Varying a minibinder against a fungal DH domain-containing protein

The target was a DH domain-containing protein from Agaricomycetes, represented by a sequence that may cover only one domain.

Target sequence: MVHRPSDPRLLLNLISHEKSYSKHLQSLLDSSHASLTSLSAFAATSAQPVSSVILSIVEDFSNADNALCRYKDAVDAWREQLKSLKDLETEIANIARDREILYVLNARIVFQHS

The site was a largely hydrophobic surface formed by the target's helices, and the binder was a 71-residue minibinder with two helices and an N-terminal loop.

Starting binder: NSGVIIKDPEERTILRGLRERALILKEAFEATLAIHLAAGENSPPPAKRAFRDAIAIYKLMIRKIDEALGN

Structure prediction before any mutation:
């Protein structure tokens, strides 16, 4: 089973798409806040008992939006982990290249001093 | 306002719209939570908890609206 992407651009694409996903989650939260503000203003001019029912629902939507905000934070944290993975893969590749160079240089030195 | 049924057609229409929003969000979060549960340890625990919390709130909202509508 293949466990490693063979094209590093796949990891970069994933990181980019998760950035876009997080931006759209934020846009949704901003739009929801604007909608809830408008609904609160409407409810403030409404007669009882519906005014109190709507304001209670606005509070519930706001609390649910706080949960969605925590989800967005988790997406952002995961994206930072993906970026760290990319940096680590680059470092492993650099180490492997450096070891190959040193192996060739050592073989050349041994041959020259034989 | 506990036990009072909202009778005004316009007010009932507003409450039905809010109920529909809550239901759609609840179903979307339930579907997303199912994906995170299937991922097991590959899904961060705070994401799963955030979805569970939101789902519980949407259920509460639907119940409150249904009570206000007399359903």
């Amino acid at each position: 089973m293949v466990h490693r992407p063979s094209d590093p651009r796949l990891l970069l694409n994933l990181i980019s798409h998760e950035k876009s996903y997080s931006k759209h989650l934020q846009s949704l939260l901003d739009s929801s806040h604007a909608s809830l503000t408008s609904l609160s203003a409407f409810a403030a001019t409404s007669a009882q008992p519906v005014s109190s029912v709507i304001l209670s629902i606005v509070e519930d939507f706001s609390n649910a939006d706080n949960a969605l905000c925590r989800y967005k934070d988790a997406v952002d944290a995961w994206r930072e982990q993906l970026k760290s993975l990319k940096d680590l893969e680059t470092e492993i590749a650099n180490i492997a290249r450096d070891r190959e160079i040193l192996y060739v240089l050592n073989a050349r030195i041994v041959f020259q001093h034989s | 306002n506990s036990g009072v049924i909202i009778k005004d057609p316009e007010e009932r229409t507003i409450l039905r719209g809010l109920r529909e929003r809550a239901l759609i969000l609840k179903e979307a979060f339930e579907a997303t939570l199912a994906i995170h549960l299937a991922a097991g340890e590959n899904s961060p625990p705070p994401a799963k908890r955030a979805f569970r919390d939101a789902i519980a709130i949407y259920k509460l909202m639907i119940r409150k609206i249904d009570e206000a509508l007399g359903n």

On the target, P49, V50 and V53 lay at one end of the site, I57, F61 and A64 in the middle, and L68 and Y71 toward the other end. Target D60 and R70 formed salt bridges with binder K64 and D53, respectively. All structures and outcomes described here were computed, and none was verified by measurement. Each step applied one or more mutations to the best design so far, called the reference, and compared the result with it.

Step 1 was E11A+M61I. Engineered into the starting binder, the pair greatly tightened predicted binding. In helix 1, A11 kept the contact that the glutamate had made with target V50, without placing a charge beside that nonpolar residue. In helix 2, I61 still rested on target D60 and F61 but gave up target I57, as did binder K64. Meanwhile, binder I6 reached target V53, and binder L18 and A22 closed onto target F61. The shorter side chains may have let the helices seat more closely, though neither mutation could be credited alone. This variant became the reference.

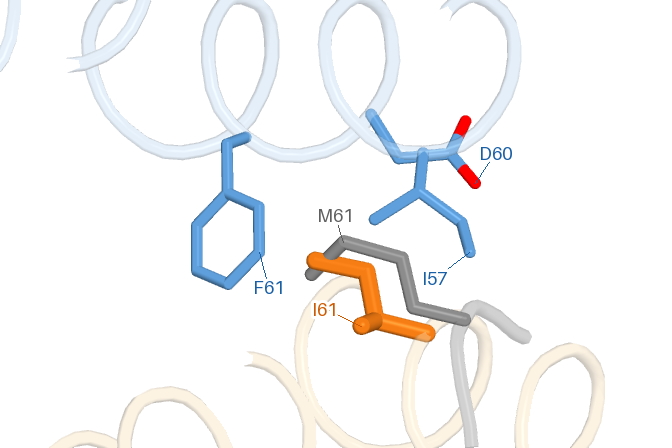
Binder M61I is shown beside target I57, D60 and F61, with the old side chain in gray, the new one in orange and target residues in blue. Dashes in these pictures mark polar contacts in a single prediction; the description keeps to bonds found in a majority of the models.

Step 2 placed N1L at the tip of the N-terminal loop. Judged against the reference, it conferred essentially no change in predicted binding. The asparagine had made no lasting contact, whereas the leucine lay against target V53. A hydrophobic contact at a chain end may be too mobile to add much, and N1 was retained.

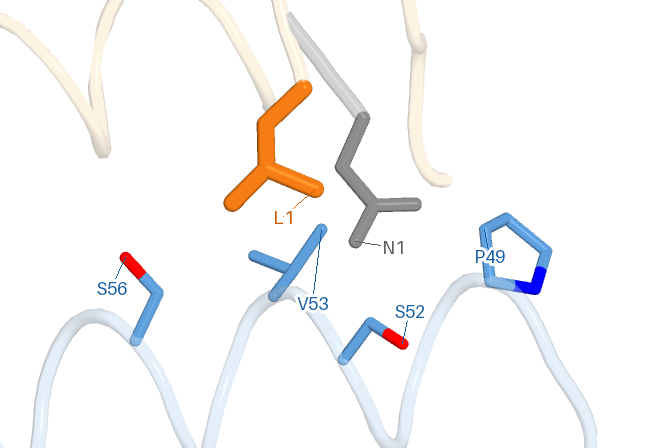
Binder N1L is shown with target P49, S52, V53 and S56.

Step 3 introduced A22M into helix 1, and modelled binding dropped sharply. Like the alanine, the methionine touched target F61, but binder L18 lost its contact with that ring while binder L25 gained one. The longer side chain probably acted as a wedge, disturbing the packing around it. The mutation was discarded.

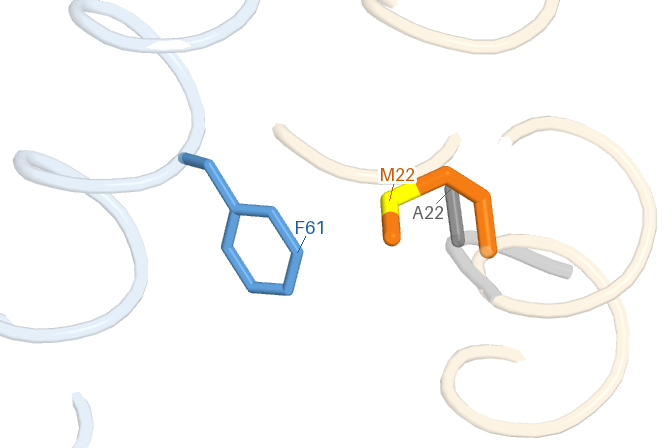
Binder A22M is shown next to target F61.

In step 4, D8E+L18F left the binder's predicted hold on the target looser than that of the reference. In the loop, E8 settled against target V50, which the aspartate had only grazed. In helix 1, F18 kept the leucine's contact with target F61 and also reached target L39, while binder K64 regained target I57. These added contacts did not explain the loss. A carboxylate near a nonpolar patch or a bulky ring in a snug space could each carry a cost, but the two were not separated. Neither was kept.

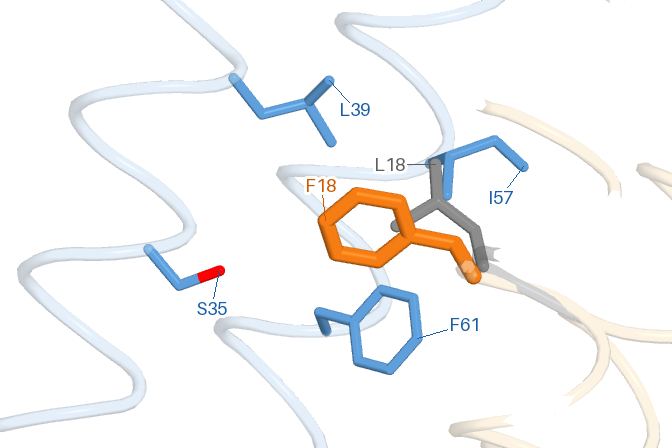
Binder L18F is shown among target S35, L39, I57 and F61.

Step 5, A47W near the start of helix 2, amounted to a neutral change in the prediction. The alanine had touched target Y71, and the tryptophan covered both Y71 and target A74. There appeared to be room for a large ring here but little reward for supplying one, so the reference stood.

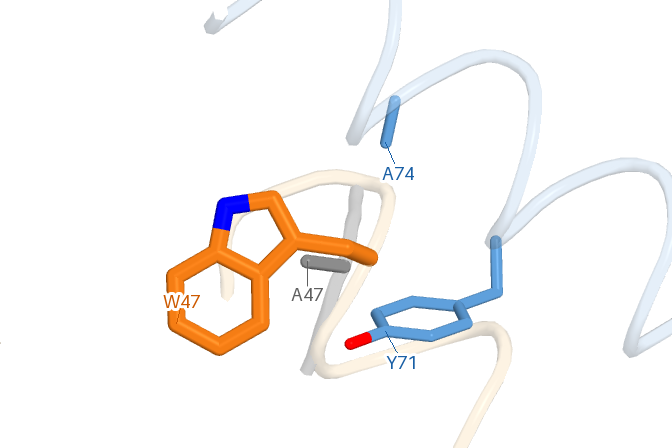
Binder A47W is shown with target Y71 and A74.

Step 6 engineered A22V into the reference, which greatly loosened predicted binding. The valine still met target F61, and binder L25 moved onto that ring, but binder L18 and Y58 both came away from it. Valine is only modestly larger than alanine, yet it branches close to the backbone and is less suited to a helix. Even that much bulk seemed to disrupt the cluster around F61, and A22 stayed.

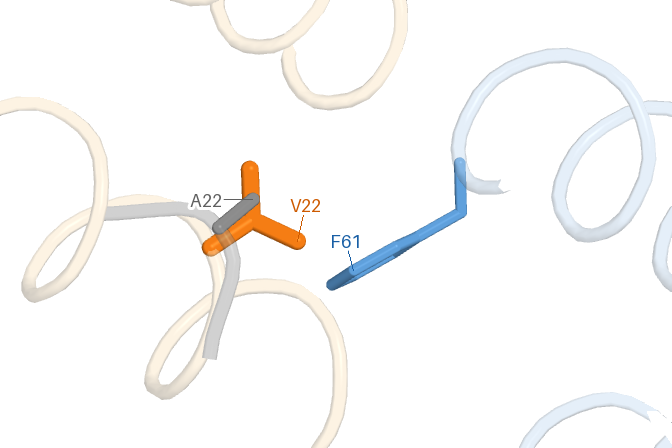
Binder A22V is shown against target F61.

In step 7, given A22Y, expected binding fell steeply. The alanine had sat against target F61, but the tyrosine variant could not be placed reliably on the target, so its contacts were unknown. It was set aside. Together with methionine and valine, it suggested that position 22 had little room for anything beyond a methyl group, whether flexible, branched or aromatic.

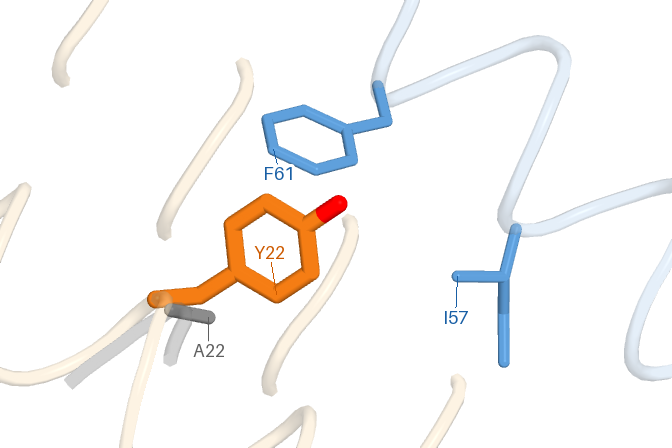
Binder A22Y is shown with target I57 and F61.

Step 8 made I57L in the binder's helix 2, leaving the modelled hold about as it was. The isoleucine had lain across target D60, N63 and A64, and the leucine kept N63 and A64 only. Either aliphatic shape apparently served, with the contact to D60 mattering little at this position. The reference kept its isoleucine.

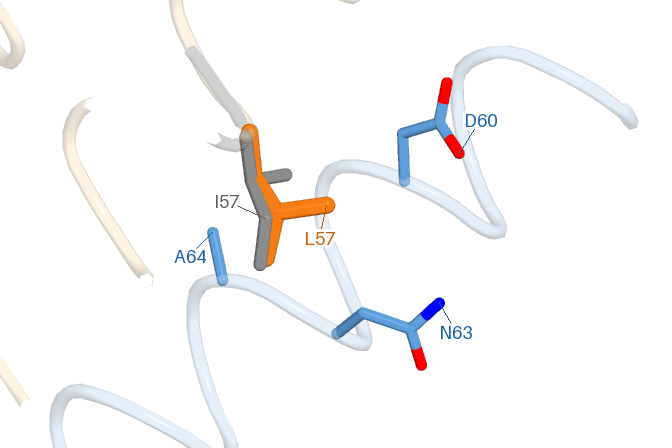
Binder I57L is shown alongside target D60, N63 and A64.

For step 9, K48I in helix 2, the computed verdict was neutral. Neither the lysine nor the isoleucine engaged the target consistently. Extra hydrophobic surface generally helps an interface only when it can be buried there, and the mutation was not carried forward.

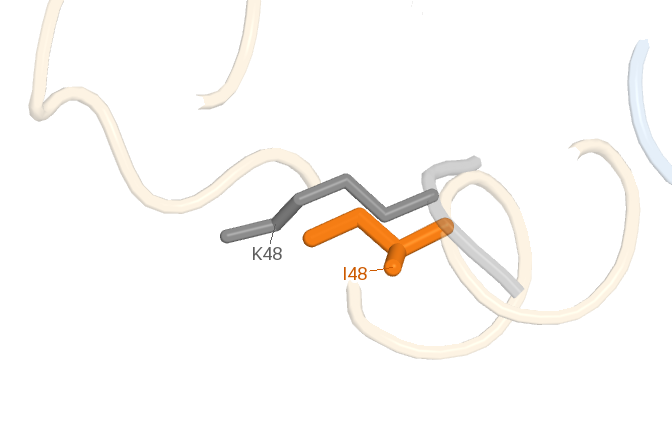
Binder K48I is shown with no target residue near enough to draw.

Step 10 built V4R into the N-terminal loop, and this roughly preserved predicted binding. The valine had leaned on target P49, whereas the arginine found no regular partner, and binder I6 lost target V53 as well. That both contacts could go at so little cost suggested that they were peripheral. V4 remained.

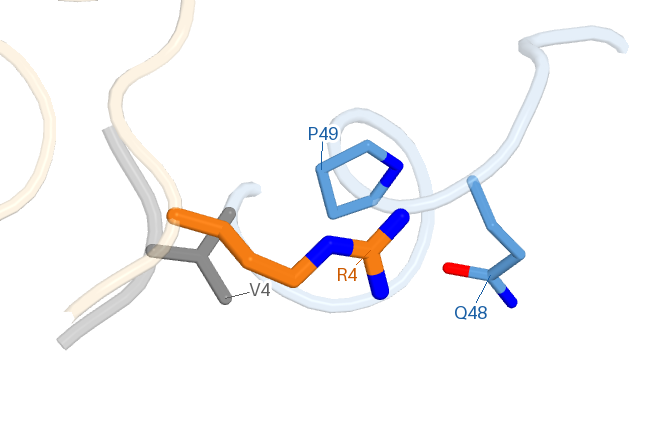
Binder V4R is shown near target Q48 and P49.

Step 11 combined Y58V+I61Y in helix 2. Judged against the reference, the pair conferred greatly diminished predicted binding. Binder Y58 had covered target F61 and A64, and binder I61 had met target D60 and F61, but the variant gave no trustworthy bound arrangement to compare. Removing one ring may have left a hollow, and adding another may have crowded the center of the site. Both mutations were dropped.

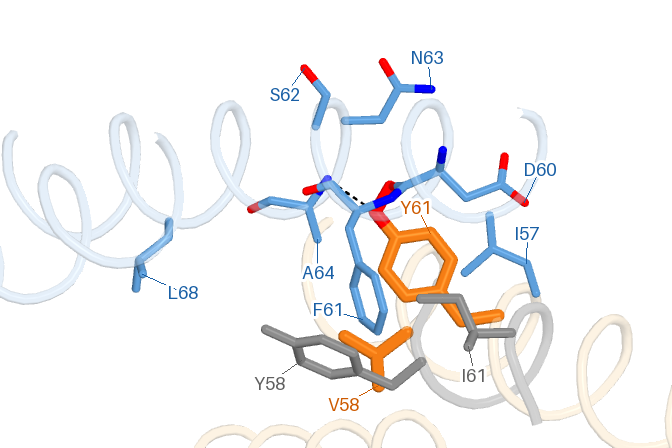
Binder Y58V+I61Y is shown with target residues including I57, D60, F61, A64 and L68.

In step 12, given I57L+I61Y, modelled binding dropped far below the reference. The two isoleucines had together spanned target D60, F61, N63 and A64, while the placement of their replacements was too uncertain to interpret. Because I57L alone had been neutral, I61Y was the likelier cause, perhaps because a tyrosine could not fit against target D60 and F61. The reference was unchanged.

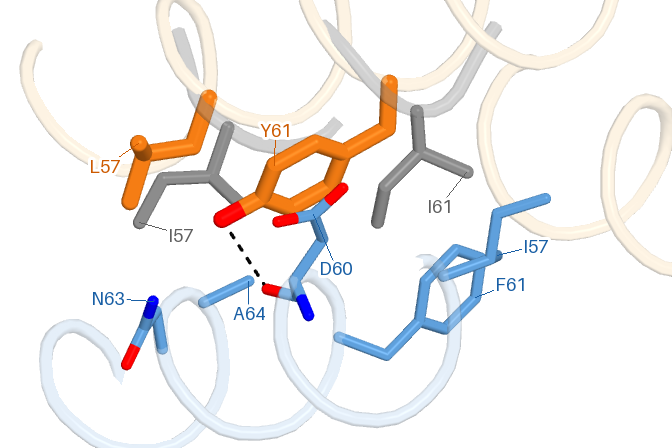
Binder I57L+I61Y is shown with target I57, D60, F61, N63 and A64.

Step 13 put I24N into helix 1, leaving the predicted hold on the target tighter. Neither the isoleucine nor the asparagine made a persistent contact with the target, so direct contacts did not account for the gain. A polar side chain may simply have suited a position outside the interface better. This variant became the reference.

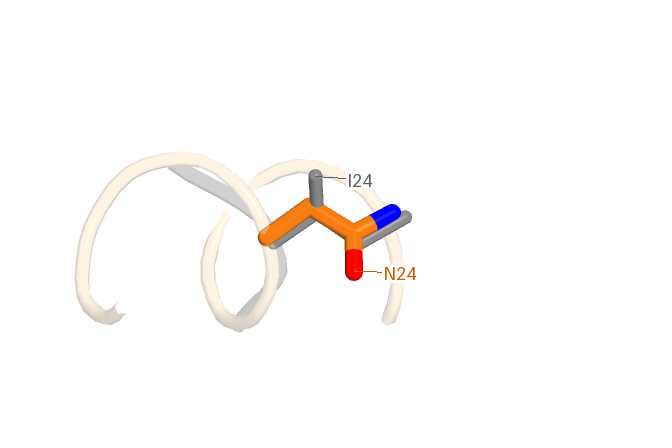
Binder I24N is shown without target residues, none being close enough to include.

Step 14, I65V in helix 2, came out as a neutral change in the model. The isoleucine had pressed against target I57, which the shorter valine only brushed, and a contact between binder E10 and target F42 also disappeared. The position seemed to tolerate the loss of a carbon without benefiting from it, and I65 was retained.

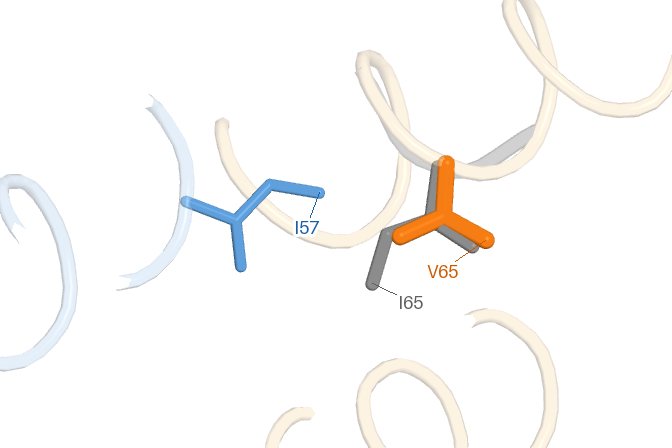
Binder I65V is shown beside target I57.

Step 15 engineered F51L into helix 2 of the reference, tightening predicted binding. The leucine met target Y71 as the phenylalanine had, and the new contacts arose on helix 1. There, binder L25 reached target L28, and binder F29 reached target L25 and L28. Trimming the ring plausibly allowed the neighboring helix to approach this hydrophobic patch, an example of how a mutation can act through other residues. F51L joined the reference.

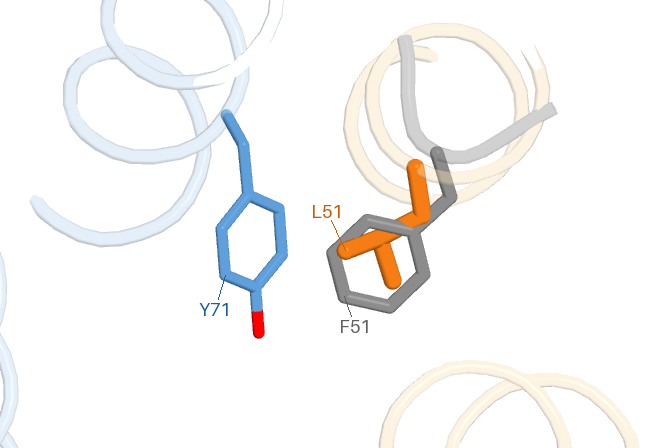
Binder F51L is shown against target Y71.

Step 16 tried A47R, which conferred no appreciable change in expected binding relative to the reference. Where the alanine had touched only target Y71, the arginine stretched along target Y71, A74, V75 and W78. However, binder L25 lost target L28, and binder H36 no longer lay against target Y71. Gains and losses may have offset each other, and, as with tryptophan, a longer reach from this position brought no net benefit. A47 stayed.

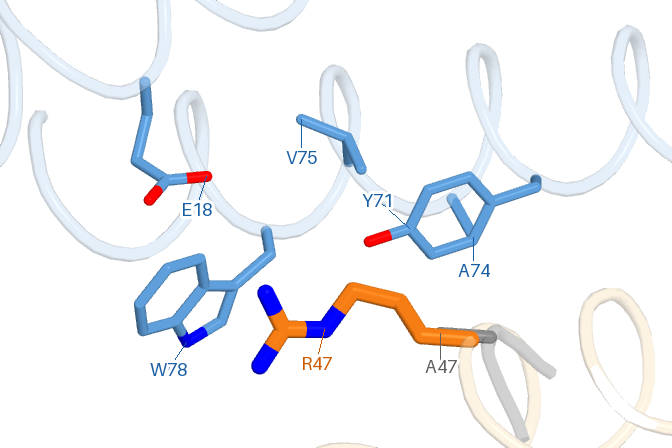
Binder A47R is shown with target E18, Y71, A74, V75 and W78.

In step 17, given N1M+R49E, computed binding stayed about level. In this reference, N1 of the loop rested on target V53, a contact that the methionine did not maintain. Position 49 in helix 2 had no stable target partner with either charge. Both positions appeared to matter little, and neither mutation was adopted.

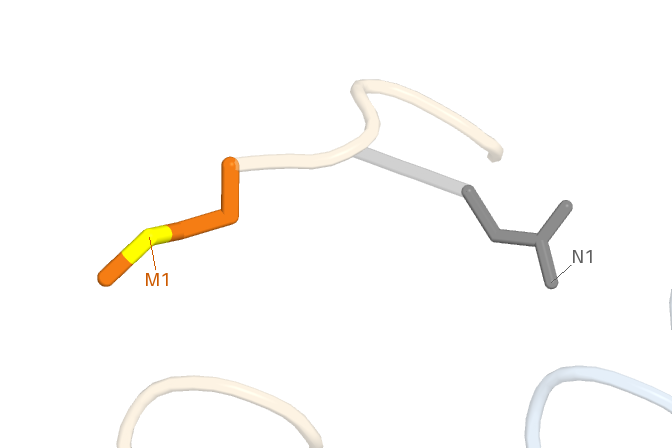
Binder N1M is shown with the old binder laid onto the new pose and no target residue close enough to draw.

The best design overall carried E11A+I24N+F51L+M61I. It was predicted to bind far better than the starting binder, and its interface was modelled with confidence.

Final binder: NSGVIIKDPEARTILRGLRERALNLKEAFEATLAIHLAAGENSPPPAKRALRDAIAIYKLIIRKIDEALGN

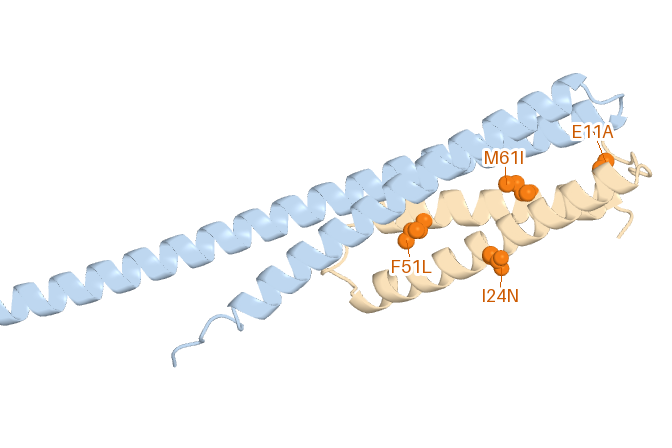
The whole final complex is shown with the target in pale blue, the binder in pale orange and the side chains that differ from the start as orange spheres.

The predictions favored a close hydrophobic fit around target F61, supplied by binder L18, A22, Y58 and I61. Position 22 was best left as alanine, and the preferred design had leucine at 18, an aromatic ring at 58 and isoleucine at 61, although those three positions were varied only in paired mutations. Against target Y71, leucine was favored over phenylalanine at binder position 51, with binder L25 and F29 covering the target's nearby leucines. Alanine at 11, facing target V50, was favored in company with I61, and polar asparagine was preferred at 24, away from the interface. The model also retained salt bridges from binder D53 to target R70 and binder K64 to target D60, along with hydrogen bonds from binder R21, H36 and K64 to target S35, Y71 and S56, respectively, though none of these binder residues was varied.

Changes at binder positions 1, 4, 47, 48 and 49 offered little predicted return, and positions 57 and 65 accepted a similar aliphatic residue. What the predictions most clearly disfavored was added bulk facing target F61, above all a larger side chain at binder position 22 and, probably, a tyrosine at 61.